# Shaping a minibinder against a BolA-like protein

The target is a BolA-like protein from Agaricomycetes fungi, possibly a single domain of it. The binding site spans a target helix, a neighbouring strand and the loops leading into them.

Target sequence: MAIDLAALEQAIKAAIPVTHLEIEDQSSGCGENYAVLIVSEAFVGKTTLARHRMINELLKDQIAQMHAFSQKTYTPAQYAQLTKS

Starting minibinder, 67 residues: SEEDDIAYMVKQIIEVAKMKDPEQAIFNYQYLREVLEDGRAEEEREDIKALLAFIIRIIEDLLRALQ

Co-folded model of the target and the binder:
Amino acid sequence: MAIDLAALEQAIKAAIPVTHLEIEDQSSGCGENYAVLIVSEAFVGKTTLARHRMINELLKDQIAQMHAFSQKTYTPAQYAQLTKS
Amino acid sequence: SEEDDIAYMVKQIIEVAKMKDPEQAIFNYQYLREVLEDGRAEEEREDIKALLAFIIRIIEDLLRALQ
Repeated sequence: MAIDLAALEQAIKAAIPVTHLEIEDQSSGCGENYAVLIVSEAFVGKTTLARHRMINELLKDQIAQMHAFSQKTYTPAQYAQLTKS
Repeated sequence: SEEDDIAYMVKQIIEVAKMKDPEQAIFNYQYLREVLEDGRAEEEREDIKALLAFIIRIIEDLLRALQ
């Protein structure tokens, strides 16, 4: 099973407001394993567990088309803090 | 609710236990452990921190059994 990176990107951007998005195909371009880094205002006020569940539910159909999915989620404020050092 | 989110994590662990490929299972357990560790680190309620620690320990035991 596989999904195009562009299709995954489009699905994420359609589901939540995105300030910054990084998608890595960890299967050497085969579209089977993805790691995503998502920066969104939608994560403000949500715990790590709530963000994990939220994204998995929003992308349920896309995740079903791949072998492995991992996510890192930040608010814009959190992401700005990461890039300061 | 926080309890619902934790129950969701437990359901994910159960789904990983059904995987036939041990390398895929190891990857998913390691990922779920990372998510739970982050959740535990940000949690202020001691009873919830203890519950998360218990679940993390279950994952560590499952990883040990696969290796």

Every structure and binding outcome here comes from computation, with no experimental measurement behind it.

Binder helix 1 sets Asp5, Tyr8 and Met9 against the target helix, around His52 and Arg53. Binder helix 2 runs from target His67, past the strand, to target Thr48. Each mutant is built on the current lead, initially the starting design, and compared with it.

## Helix 2 and the central tyrosines

Introduced into the binder, Gln24Tyr + Asp38Gln + Gly39Asn gives a lower predicted affinity. Binder residue 24 trades its hydrogen bond to the backbone of target His67 for one to the side chain. Gln38 still rests on target Thr48, and Asn39 adds bonds to the backbone of target Thr48 and Leu49. However, binder Tyr8 and Met9 both leave target His52, so gains at the edge may come at the centre's expense.

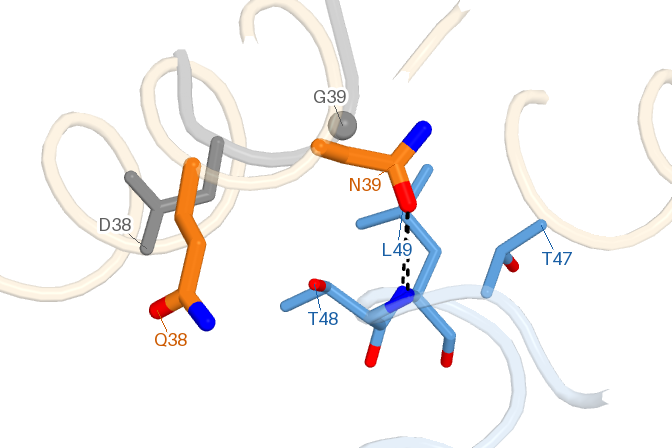
Gly39Asn and Asp38Gln beside target Thr47, Thr48 and Leu49, with old side chains gray, new ones orange and target residues blue. These views use one predicted model apiece and draw its polar contacts as dashes; the text goes by what most predictions agree on, which may be fewer bonds.

The predicted effect of Tyr8Glu + Tyr31Leu on binding is a large reduction. In the lead, Tyr8 lies against target His52 and Arg53 and hydrogen-bonds to Asn56, while binder Tyr31 bridges target His52 and the strand. With both rings gone, no reliable binding pose emerges, plausibly because the smaller replacements cannot cover that surface.

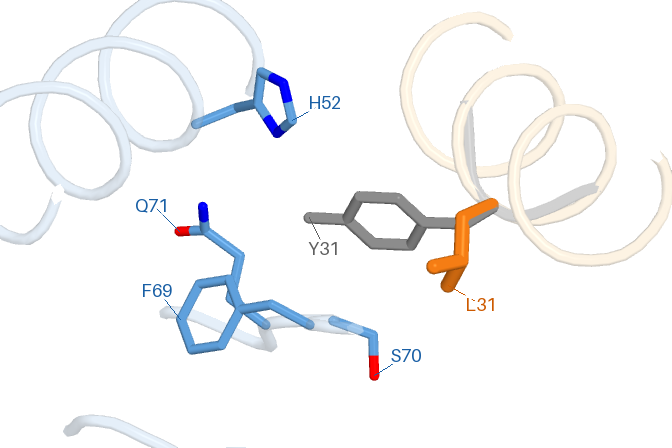
Tyr31Leu laid onto the lead's pose, near target His52, Ser70 and Gln71.

## Around the target helix

As a variant of the current lead, Asp4Met + Ile6Trp + Leu32Asn is predicted to be a weaker binder. Before and after, these positions only graze target Arg53, Leu49 and His52, respectively, so the added hydrophobic bulk finds little to hold. Binder Tyr8 also loses its packing against target His52.

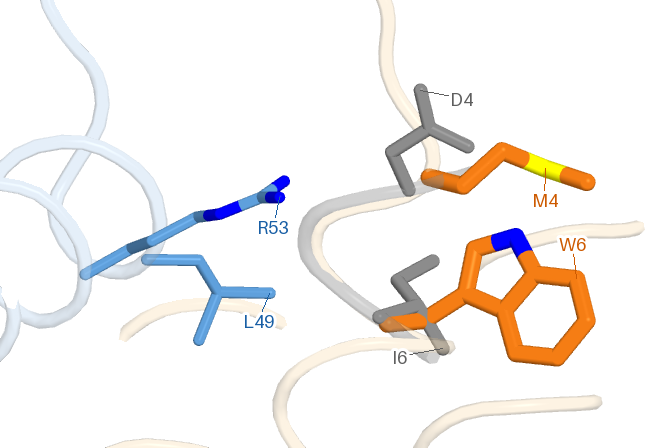
Asp4Met and Ile6Trp near target Leu49 and Arg53.

Gln12Tyr + Leu36Val + Leu52Phe in the binder is expected to lower affinity sharply. Gln12 originally skims target His52 and Asn56, and both leucines skim target Leu49. The mutant cannot be placed with confidence, which such faint contacts do not explain.

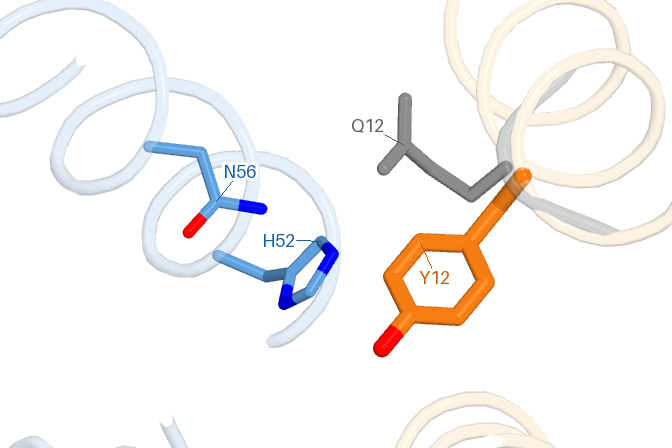
Gln12Tyr laid onto the lead's pose, near target His52 and Asn56.

Following Asp38Pro + Gly39Ser, the target is predicted to be bound less well. Pro38 keeps the contact with target Thr48, and Ser39 gains a hydrogen bond to the backbone of target Leu49. Binder Tyr8 and Val35 add packing nearby, but Met9 loses target His52. Proline, lacking a backbone amide hydrogen, may also strain helix 2.

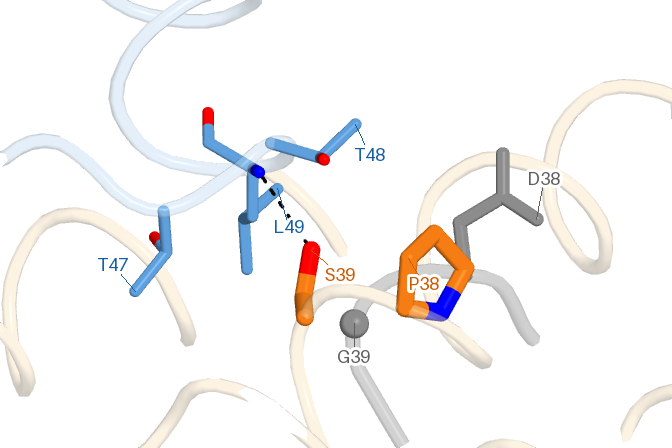
Gly39Ser and Asp38Pro beside target Thr47, Thr48 and Leu49.

For Glu2Val + Met9Leu + Lys20Arg, the predicted outcome is essentially unchanged affinity. Leucine, hydrophobic and similar in size to methionine, covers the same target residues, Leu49 and His52. Val2 and Arg20 make little or no contact, while binder Gln12 gains hydrogen bonds to target His52 and Asn56. The substitutions are not carried forward.

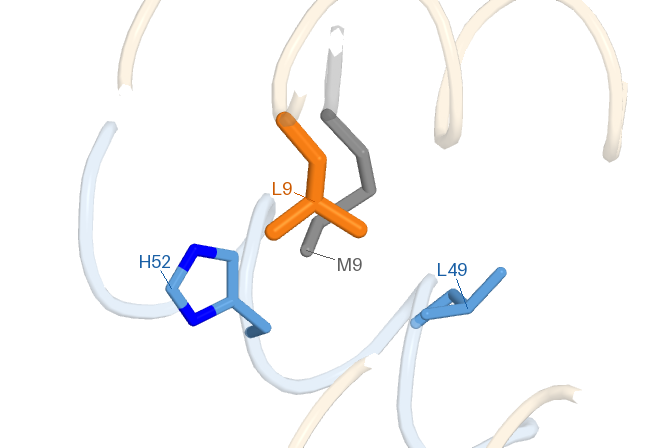
Met9Leu against target Leu49 and His52.

Introducing Asp5Ser + Glu42Phe compromises the modelled affinity. Ser5 touches target Leu49 but, being uncharged, cannot keep aspartate's salt bridge to target Arg53. Phe42 gives up glutamate's hydrogen bonds to target Thr48 and finds no lasting partner. New bonds from binder Glu2 and Asp38 to the target's Thr47 and Thr48 apparently do not compensate.

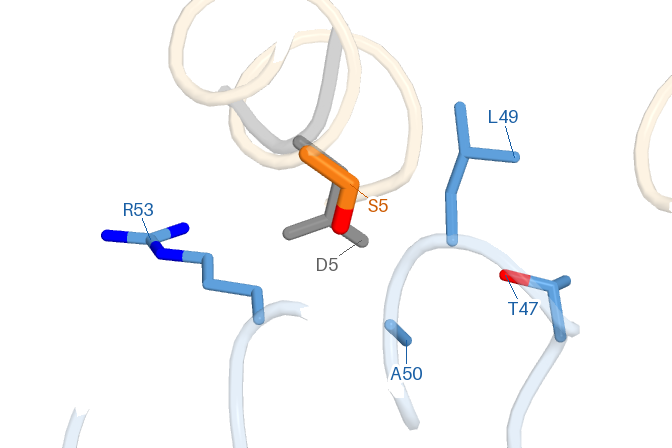
Asp5Ser near target Leu49, Ala50 and Arg53.

## Between the target helix and strand

The computed effect of Tyr31Leu + Val35Tyr + Leu52Trp is a reduction in binding. Leu31 retains only target Ser70, losing His52 and Gln71. Binder Tyr35 stays on target His52 and takes over the bond to the Gln71 backbone, and binder Trp52 reaches target Leu49. These larger residues may disturb their neighbours, since Met9 loses target His52 and Asp38 loses target Thr48.

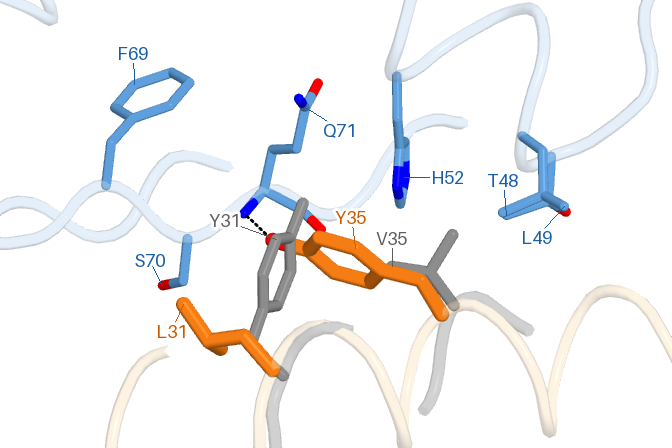
Tyr31Leu and Val35Tyr near target His52, Ser70 and Gln71.

Relative to the current lead, Gln12Val + Tyr31Gln + Glu42Gln is predicted to be a far weaker binder. Val12 makes no stable contact, and Gln42 keeps the bonds to target Thr48. Gln31 still bonds to the backbone of target Gln71, but both it and binder Tyr8 are off target His52. Keeping that backbone bond therefore seems insufficient, and the packing of a flat ring may matter too.

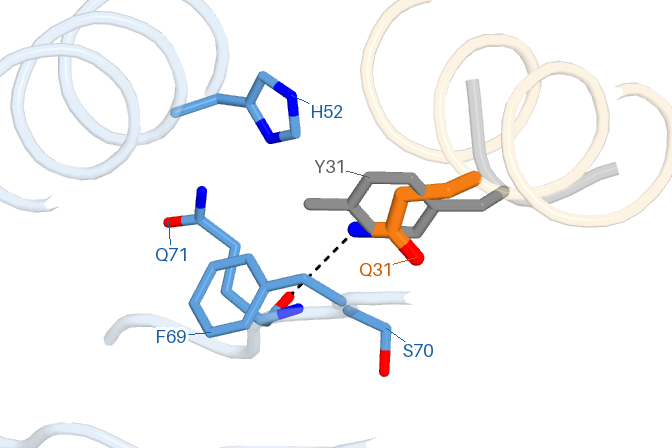
Tyr31Gln near target His52, Ser70 and Gln71.

## The target helix and its threonine end

Asp4Leu + Leu32Pro is expected to lower affinity greatly. The original residues only brush target Arg53 and His52, yet the mutant has no dependable pose. A likely cause is proline distorting helix 2 right beside binder Tyr31, although it is not tested alone.

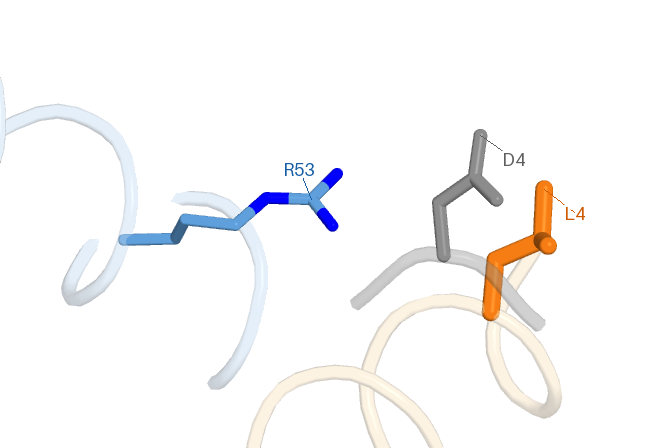
Asp4Leu near target Arg53.

After Asp38Asn + Glu42Asp + Leu52Phe, predicted binding is much worse. In the lead, Asp38 and Glu42 both meet target Thr48, whereas the mutant yields no convincing complex. Aspartate, one carbon shorter than glutamate, may fail to reach. Binder Leu52Phe is also suspect, as both mutants carrying it lack a reliable pose.

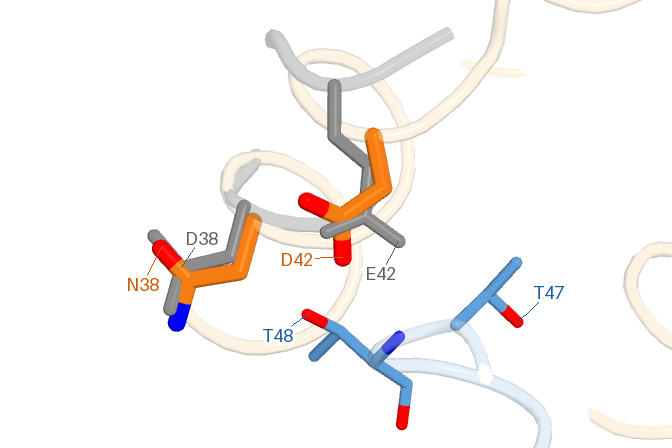
Glu42Asp and Asp38Asn laid onto the lead's pose, beside target Thr47 and Thr48.

For Tyr8Gln + Met9Tyr, the prediction is a large loss of affinity. The original pair covers target Leu49, His52 and Arg53. Glutamine removes an aromatic face, while tyrosine puts a rigid ring where flexible methionine fitted. Either could spoil the fit, but the pose is too uncertain to tell.

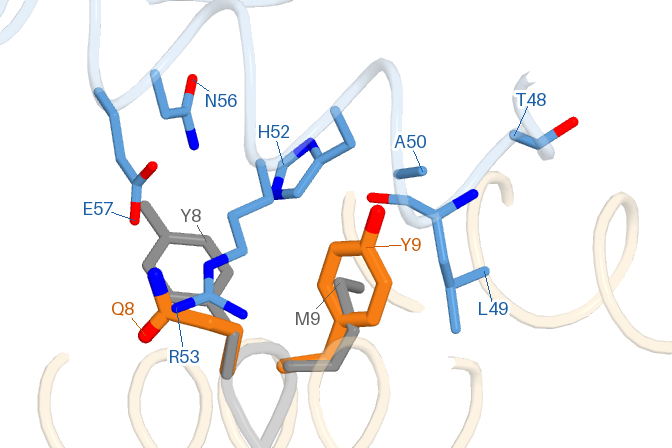
Tyr8Gln and Met9Tyr laid onto the lead's pose, near target Leu49, His52, Arg53 and Asn56.

## Both sides of target His52

Introduced into the binder, Tyr31His + Glu37Arg improves the predicted affinity, and this mutant becomes the current lead. His31 keeps the packing against target Ser70 and Gln71 and the bond to the Gln71 backbone. Binder Gln24 gains packing against target His67, while Arg37 has no steady partner. Histidine's compact polar ring may suit the strand, though neither substitution is isolated. Binder residues 8 and 31 both let go of target His52, so losing those contacts is not always costly.

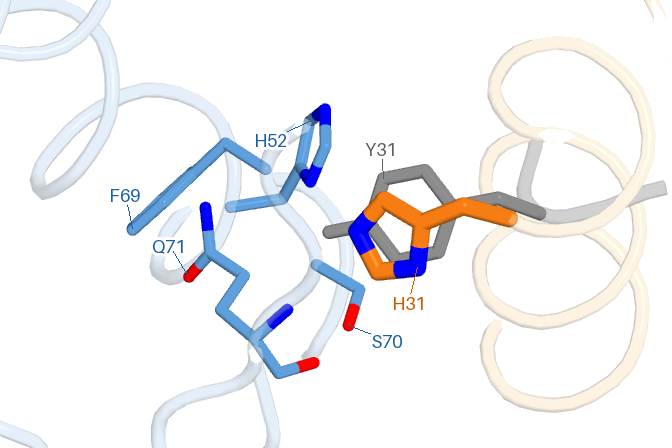
Tyr31His near target His52, Ser70 and Gln71.

Judged against the new lead, the predicted effect of Met9Leu + Gln12Arg is a steep reduction in binding. Leu9 holds target Leu49 but not His52, and Arg12, like the glutamine it replaces, has no stable contact. Met9Leu was tolerated earlier, when Gln12 supplied new hydrogen bonds. That casts suspicion on Gln12Arg, although the lead has also changed since then.

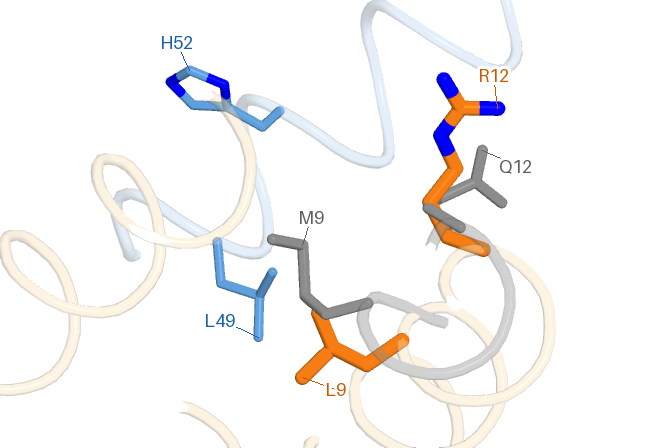
Met9Leu and Gln12Arg near target Leu49 and His52.

As a variant of the current lead, His31Tyr + Val35Asn + Asp38Tyr is modelled as a much weaker binder. The pose shifts: Tyr31 and Asn35 bond to target Asn56, and Tyr38 extends onto target His52. Meanwhile, binder Tyr8, Met9 and Gln24 lose their respective contacts with target Asn56, His52 and the His67 backbone. Since Tyr31 fits the starting pose, the other two substitutions are likelier causes of the shift.

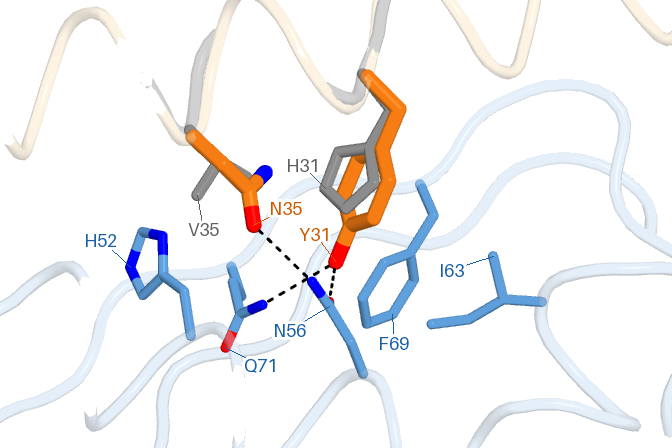
His31Tyr and Val35Asn, with the old binder laid onto the new pose, near target His52, Asn56, Phe69 and Gln71.

Tyr8Glu + His31Tyr is expected to lower affinity severely. Glu8 still touches target Arg53, but forms no salt bridge and loses the bond to target Asn56. Tyr31 keeps only target Ser70, and binder Gln24 detaches from target His67. As with the earlier Glu8 and Gln8 mutants, the result suggests that position 8 needs a ring.

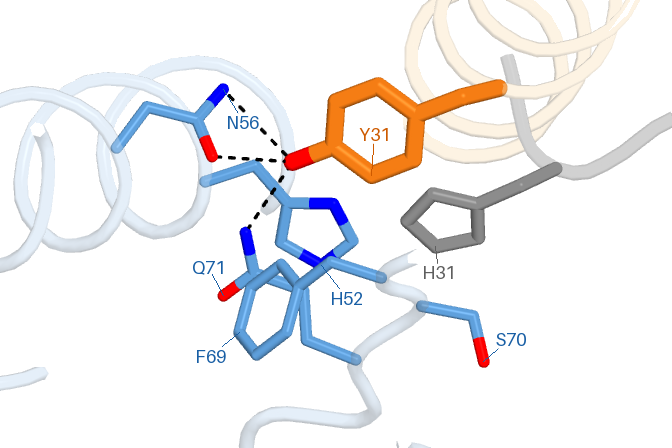
His31Tyr near target His52, Asn56, Ser70 and Gln71.

Following Tyr8Trp + Ile13Thr + Phe27Leu, the target is predicted to be bound better, and all three substitutions are kept. Trp8 gives up tyrosine's hydrogen bond but lies across target His52, Arg53 and Asn56. Leu27 retains target Ala68 and loses Ser70, while binder position 13 stays out of contact. The broad indole ring, well suited to packing against histidine and arginine, is a plausible source of the gain, but its share cannot be separated.

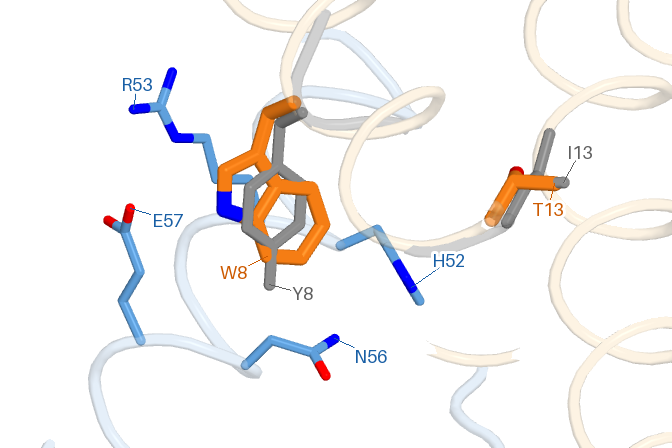
Tyr8Trp and Ile13Thr, with target His52, Arg53, Asn56 and Glu57.

## The whole interface

The best design carries Tyr8Trp + Ile13Thr + Phe27Leu + Tyr31His + Glu37Arg. It is predicted to bind far better than the starting design, and its interface is modelled with confidence.

Final sequence: SEEDDIAWMVKQTIEVAKMKDPEQAILNYQHLREVLRDGRAEEEREDIKALLAFIIRIIEDLLRALQ

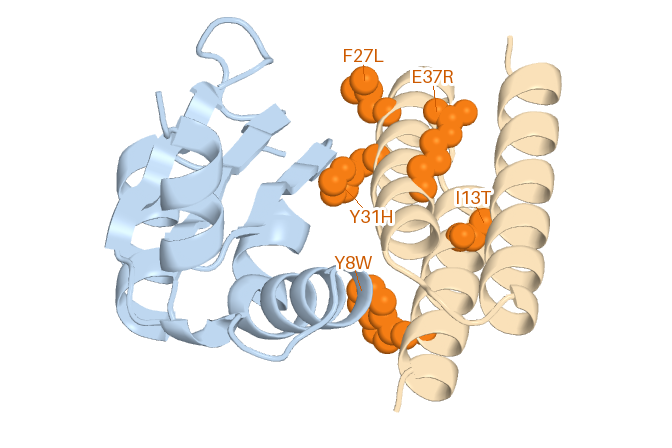
The final complex, with the target pale blue, the binder pale orange and side chains that differ from the start as orange spheres.

Because every mutant combines substitutions, preferences at single positions remain inferences. Against the target helix, the predictions favor a broad aromatic ring at binder position 8, a flexible hydrophobic side chain at 9 and a compact one, valine, at 35. Acidic residues flank this centre: Asp5 pairs with target Arg53, and Glu42 bonds to target Thr48.

Along the strand, they favor a hydrogen-bonding ring such as histidine at binder position 31, facing target Ser70 and Gln71, and a hydrophobic residue at 27, over target Ala68. Polar binder residues Asp21, Gln24 and Asn28 hydrogen-bond to target His67.

The predictions argue against proline in helix 2, against removing the rings at binder positions 8 and 31 and, more tentatively, against replacing Gln12 or adding bulk at the rim of the interface.